# Reviewing a minibinder against Helicobacter DinB

The surface this binder covers on DinB, a damage-inducible protein from an unclassified Helicobacter, is a largely nonpolar stretch of helices, bordered by a strand edge and by loops bearing aromatic and charged side chains. The binder is a 63-residue miniprotein with three helices.

Target sequence: MKNQGVKDALRLFAKFNKTANEDVANILGKLSKDELTKDRGLYFKSLQGTVNHILNADLIMYGTKFSTFGKGVKKLDYLKEDMSLKDEIANDYEAYKKARAATSDMIIEVIESIDEFYTEYRLVTPNKDIIKPRYQVMMAVLNHATHHRGEISGMLDAMGVENDFNGLMAI

Starting binder: MRRFRIDADPGEIDEYIEMLQSILQDPDTGEPLSEEILRKALADEAIAKMLLALIDMFTDDDD

Folding the sequences together gives this model.
């Protein structure tokens, strides 16, 4: 069935996402606070700023929006009222690592909780509403994380830090 | 990729709020995140940058 096919694809991508996020977290965990927080010209400035953004987007989209597509999952309490990360997570790398791991597991649980992936998702805009099946927006968030991990990999390369958070085929 | 503009005019801010309310909801009530919260968030450069990146994730210049 088409739902099972896209669910299997999302499962695979989410498992890769978890492994890759864990590898990034371990590599960055060996860096000093100064190295993590230094403005390196990345869009979110620092390495820490970039991984915080990935986590923030994952919590918002999977934790508060996509989790409503199915039976729901246990709620993680990592966001402020304005949807930014709580300061203790954003400013403490060990707290970040714990939250990142829990969020990668939550993403998998959200995917498992959903049975319908072709129901329309609507994004209202001033000009034209964007209408996509659920699986496309869910895939887009996993792709967003992959995009930013690519930026991190390029920066780590420029720093001479060994990294290899391999492609999907390694899962 | 969209870039945040600290000097966005009032009409642009209203458009961002409408789009963000389509994405963001109060986790307890399910209602769209309030305009008051979003205006305050968009006045903070770091938070605004994060929120506008969410919009960029789902929008395409070709549309």

All structures and effects described here are computational predictions of the interface, not measurements.

At the start, the binder's first helix lies along target L123 to P126, the following loop passes K65 and M83, and its third helix crosses F44, I60, M61 and V141. Each round alters the working design, the best one so far, and is judged against it.

## L24->I and K49->R

The binder is altered by L24->I and K49->R, and its predicted grip on the target tightens. In the binder's loop, L24 touches only target M83, whereas the branched I24 also reaches I60, plausibly filling that nonpolar patch better. On the third helix, R49 keeps the lysine's contacts with target Y43 and F44, though its positive charge lies near target K45. Neither substitution can be credited alone, and both enter the working design.

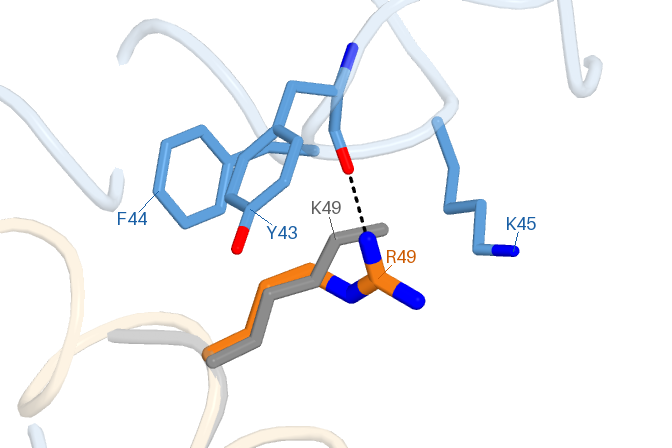
K49->R beside target Y43, F44 and K45, with the old side chain gray, the new one orange and target residues blue. These views use one predicted model apiece and draw its polar contacts as dashes; the text counts only contacts that most of the models share.

## E18->I, S22->K and D63->N

My read on E18->I, S22->K and D63->N is a large loss in predicted affinity. On the first helix, S22 packs against target L123 and V124 and hydrogen-bonds to the V124 backbone. K22 retains only the V124 packing, I18 loses the glutamate's contact with V124, and position 63 stays unengaged. Losing the serine's short link to the strand edge is a likely cause. The working design stands.

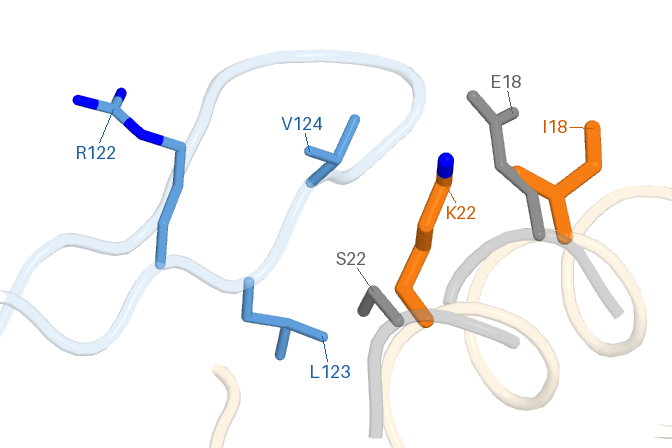
S22->K and E18->I beside target R122, L123 and V124.

## I23->L and M57->I

Introducing I23->L and M57->I leaves predicted affinity about the same. Binder L23 stays on target L123 but trades M61 for Y121. On the third helix, I57 keeps the methionine's contacts with target V141 and H144 and adds A140. These look like even exchanges between nonpolar side chains, and the pair is not adopted.

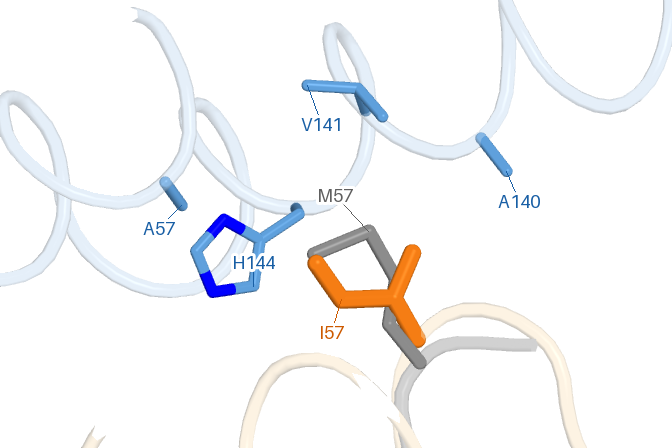
M57->I among target A57, A140, V141 and H144.

## I47->K and R49->Q

With I47->K and R49->Q, the modelled grip stays much as it was. Binder K47 leaves the isoleucine's contact with target S84 and forms a salt bridge with D82, perhaps too exposed to be worth much. Q49 preserves the contacts with target Y43 and F44 without the like charge near K45, so this position seems not to need a positive side chain. Neither is kept.

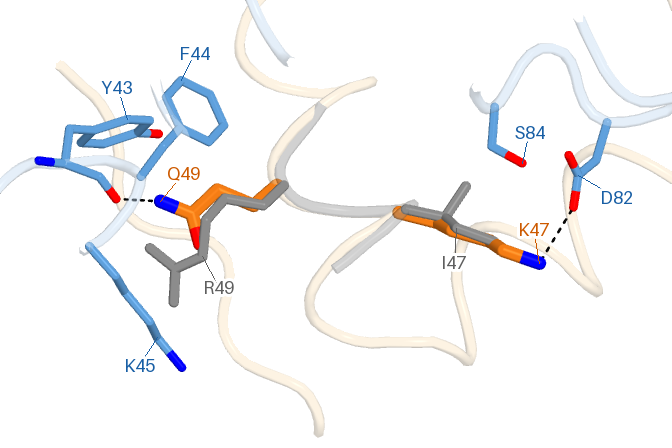
R49->Q and I47->K with target Y43, F44, K45, D82 and S84.

## S22->E and A53->G

For S22->E and A53->G, I expect a loss in affinity. Binder E22 still packs against target L123 and V124 but, like the lysine before it, lacks the hydrogen bond to the V124 backbone. On the third helix, A53 only grazes target F44 and H53; glycine gives up F44 and may also destabilize the helix. Both are set aside.

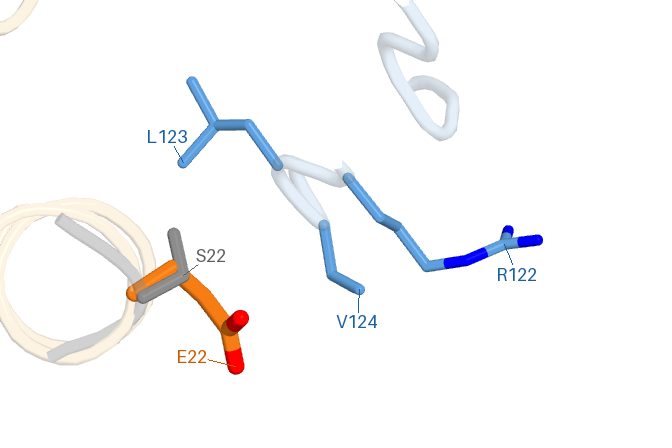
S22->E beside target R122, L123 and V124.

## E15->Y and F58->W

Introducing E15->Y and F58->W sharply decreases predicted affinity. Binder Y15 rests on target P126, as the glutamate does. F58, on the third helix, sits among target M61, V137 and V141, and tryptophan keeps those neighbours while adding L123. The contacts do not explain the drop, although the larger ring may fit this pocket poorly. The working design is unchanged.

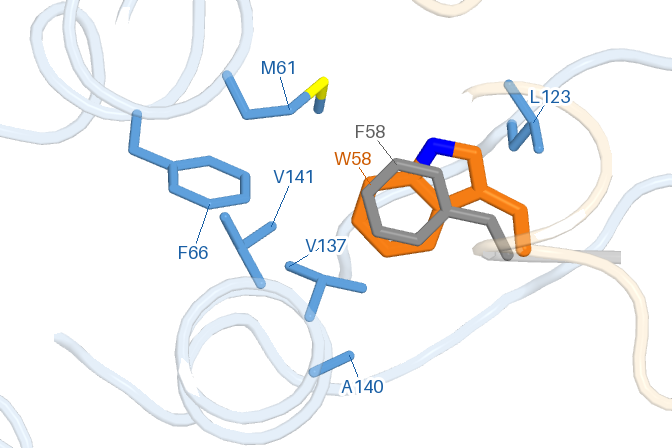
F58->W among target M61, F66, L123, V137, A140 and V141.

## I6->L and E18->P

The binder takes I6->L and E18->P, and its computed grip is about the same. L6, in the opening loop, brushes target Y43 where isoleucine has no steady contact. P18 retains only a faint touch on target V124. The glutamate's packing therefore seems dispensable, which strengthens the case against K22 earlier. Neither substitution goes forward.

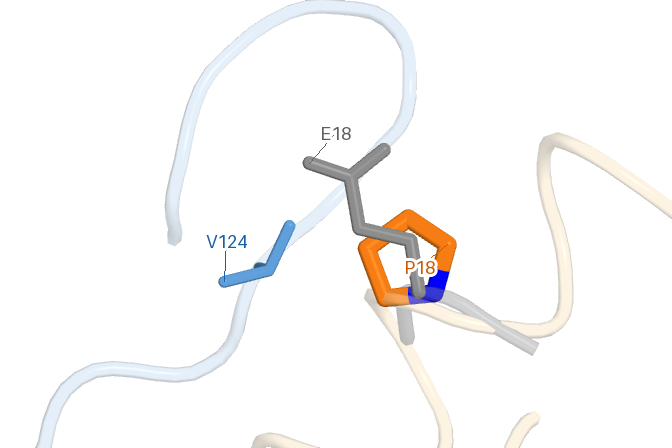
E18->P beside target V124.

## S22->Q and F58->K

I read S22->Q and F58->K as a large loss in predicted affinity. The variant has no reliable bound position, so its contacts cannot be described. It removes the serine that bonds to the target V124 backbone and puts a charge in place of the ring that fills the M61, V137 and V141 pocket. Either could be costly, and both are dropped.

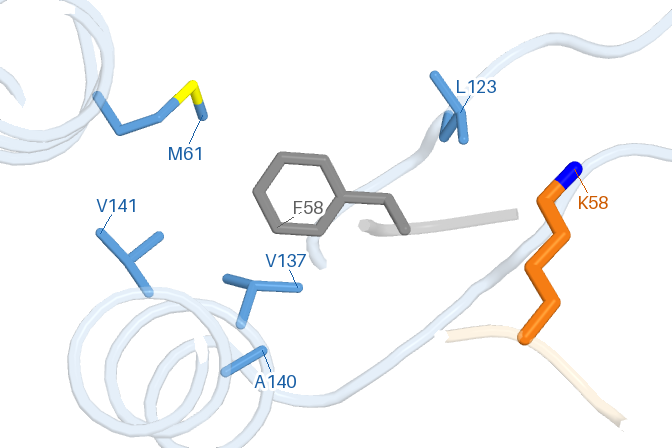
F58->K, laid onto the earlier design's pose, with target M61, L123, V137, A140 and V141.

## M50->N, I55->L and M57->I

Introducing M50->N, I55->L and M57->I, all on the third helix, increases predicted affinity. Binder M50 packs against target N56 and I60, while the shorter, polar N50 hydrogen-bonds to H53. Position 55 has no steady contact before or after. I57 keeps target H144 and trades V141 for A140. Since M57->I appeared in a neutral pair earlier, N50 is the likelier contributor, though it is not isolated. All three join the working design.

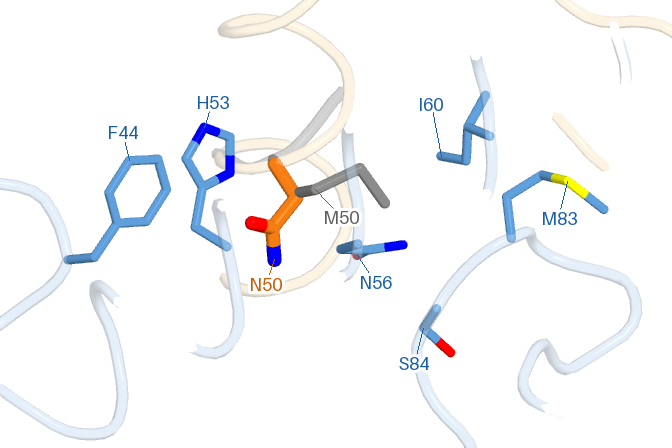
M50->N with target F44, H53, N56, I60, M83 and S84.

## I23->V and D63->S

After I23->V and D63->S, the predicted grip is essentially unchanged. Binder V23 reaches target M61 and L123 just as isoleucine does, suggesting some latitude in size. At the binder's tail, S63 touches target T125 and I130 where aspartate is unengaged, with no evident benefit. The pair is left behind.

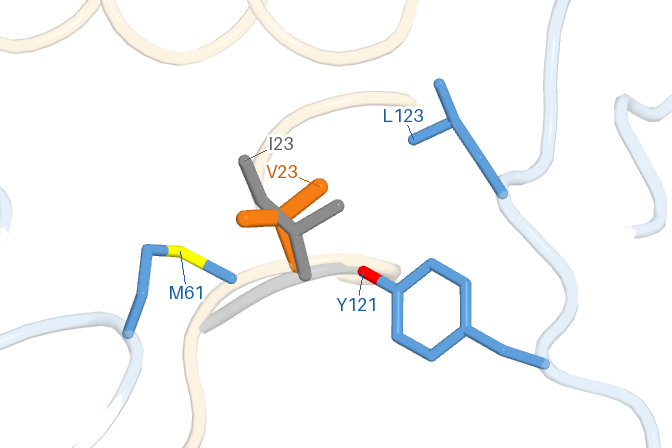
I23->V beside target M61, Y121 and L123.

## I6->M and M19->H

My read on I6->M and M19->H is a probable loss in computed affinity. Binder M6 loses a faint contact with target Y43. On the first helix, H19 keeps the methionine's packing on target T125 and P126, adds V124 and hydrogen-bonds to the T125 backbone. However, binder E15 comes off P126 and S22 off L123, so the rigid ring may unsettle its neighbours. The working design stays.

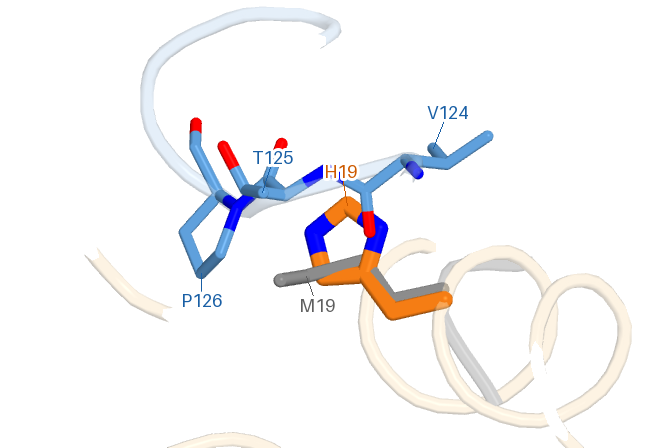
M19->H beside target V124, T125 and P126.

## Q25->L and L54->V

Introducing Q25->L and L54->V raises predicted affinity. In the loop, binder L25 gives up the glutamine's hydrogen bond to target K65 but still packs against it, and its backbone bonds to T64. On the third helix, V54 keeps target A57 and exchanges I60 for M61. Binder N50 also gains a hydrogen bond to target N56, and the S22 backbone one to K65. The binder may be seating more snugly, and both substitutions are carried forward.

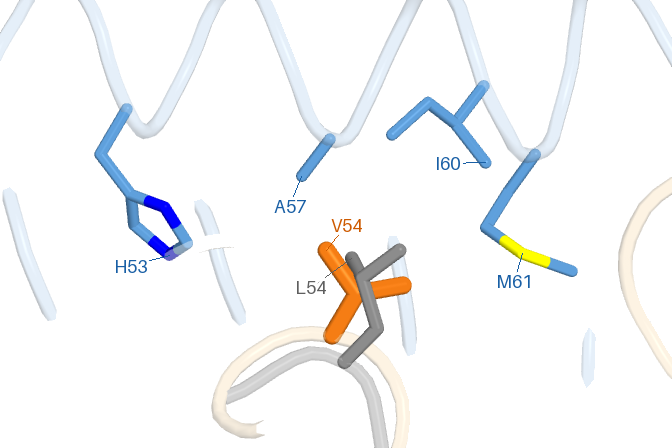
L54->V among target H53, A57, I60 and M61.

## I24->V and R49->P

The binder is altered by I24->V and R49->P, and its modelled grip loosens. V24 still contacts target I60 and M83. P49, however, loses the hydrogen bond to the target Y43 backbone and merely skims Y43 and F44. Lysine, arginine and glutamine all make those contacts, so proline, which also strains helices, is the stronger suspect. Neither is retained.

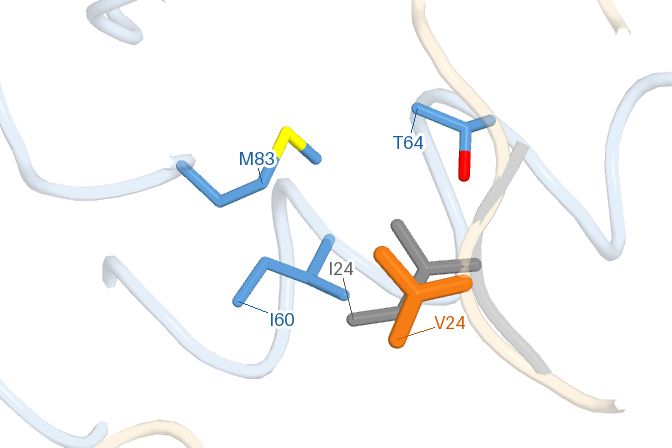
I24->V beside target I60, T64 and M83.

## I23->K, I37->E and F58->L

For I23->K, I37->E and F58->L, the prediction is a large loss in affinity, with no dependable binding arrangement. Beforehand, binder I23 rests on target M61, I37 on the second helix lies against E81 and D82, and F58 contacts M61, F66, V137 and V141. A charge on a nonpolar patch, an acid facing acids and an underfilled pocket are all plausible causes. The working design holds.

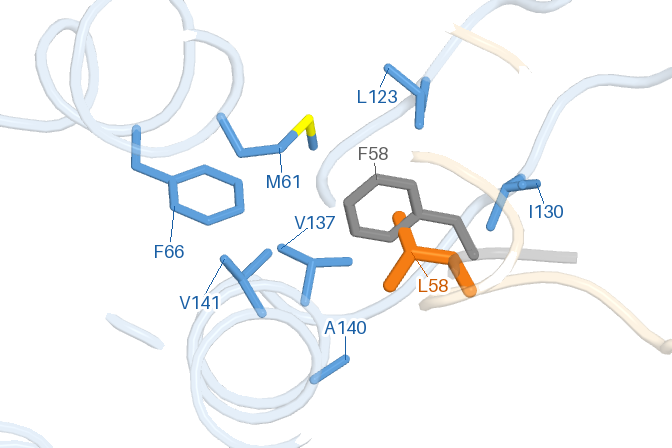
F58->L with target M61, F66, L123, I130, V137, A140 and V141.

## D26->S, A53->D and V54->I

Introducing D26->S, A53->D and V54->I leaves predicted affinity roughly unchanged. Binder loop position 26 stays clear of the target. D53 keeps the alanine's contact with target F44 and hydrogen-bonds to H53, H144 and H148, while I54 matches valine against A57 and M61. The cost of stripping water from the aspartate may offset its bonds, and binder L25 loses its link to target T64. None is adopted.

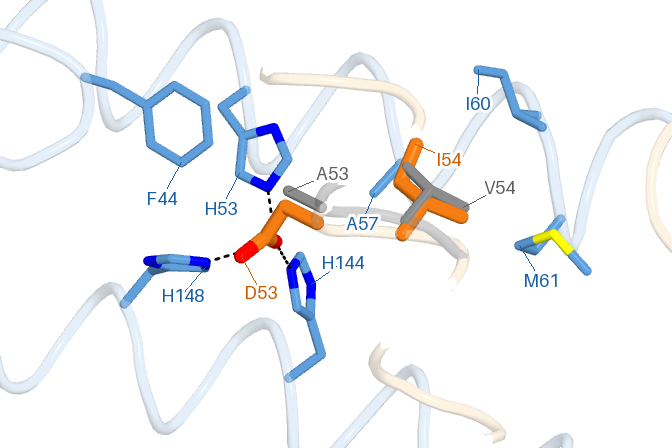
A53->D and V54->I with target F44, H53, A57, I60, M61, H144 and H148.

## A53->D and V54->I

With just A53->D and V54->I, the predicted grip again stays about level. Binder D53 bonds to the same target histidines, I54 packs as before, and the link to target T64 is again lost. D26->S thus appears to matter little, and the working design keeps A53 and V54.

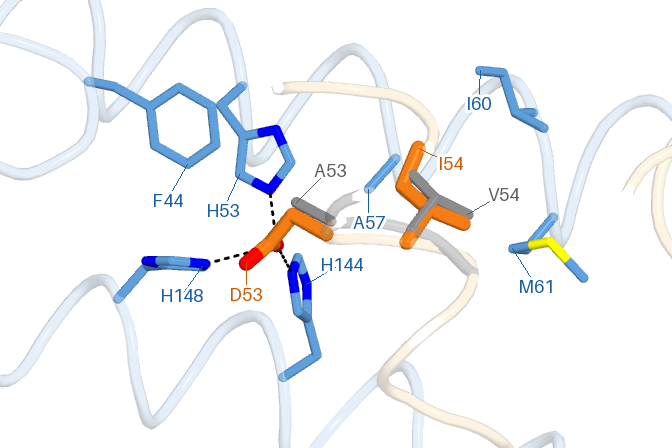
A53->D and V54->I among target F44, H53, A57, I60, M61, H144 and H148.

## L25->F, V54->A and L55->Y

I read L25->F, V54->A and L55->Y as a large loss in predicted affinity. Binder F25 stays on target K65 but loses the backbone bond to T64. A54 only grazes target H53 and A57 and leaves M61, probably opening a gap. Y55 hydrogen-bonds to the target V124 backbone, where leucine only brushes L123, but binder E15 and M19 lose P126 and T125, respectively. These substitutions are not kept.

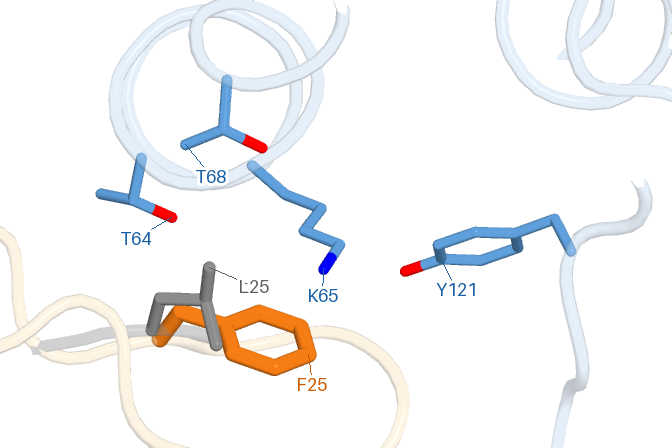
L25->F with target T64, K65, T68 and Y121.

## What the predictions favor

The best design comes from the Q25->L and L54->V round and also carries L24->I, K49->R, M50->N, I55->L and M57->I. It is predicted to bind far better than the start, with a confidently modelled interface.

Final binder: MRRFRIDADPGEIDEYIEMLQSIILDPDTGEPLSEEILRKALADEAIARNLLAVLDIFTDDDD

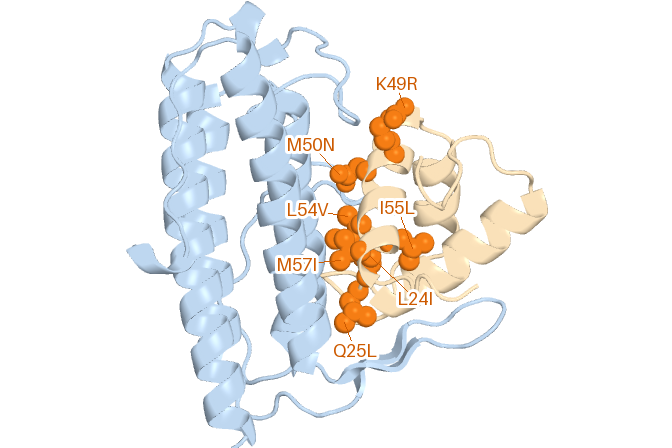
The whole final complex, with the target pale blue, the binder pale orange and side chains that differ from the start as orange spheres.

Because substitutions come in groups, these preferences are inferences. The predictions favor phenylalanine at binder 58, in the pocket of target M61, F66, V137 and V141, and serine at binder 22, bonded to the target V124 backbone. Every variant replacing either fares worse.

Around them, the predictions favor medium-sized nonpolar side chains: binder M19 on target T125 and P126, I23 on M61, I24 on I60 and M83, L25 along K65, V54 against A57 and M61, and I57 against A140 and H144. Binder 50 suits an asparagine that bonds to target H53 and N56, and binder 49 a long polar side chain lying against Y43 and F44.

They argue against charges at binder 23 or 58, long side chains at 22, proline at 49 and shrinking 54 to alanine. Extra hydrogen bonds or salt bridges alone bring no assured gain in predicted affinity, especially when existing contacts slip to accommodate them.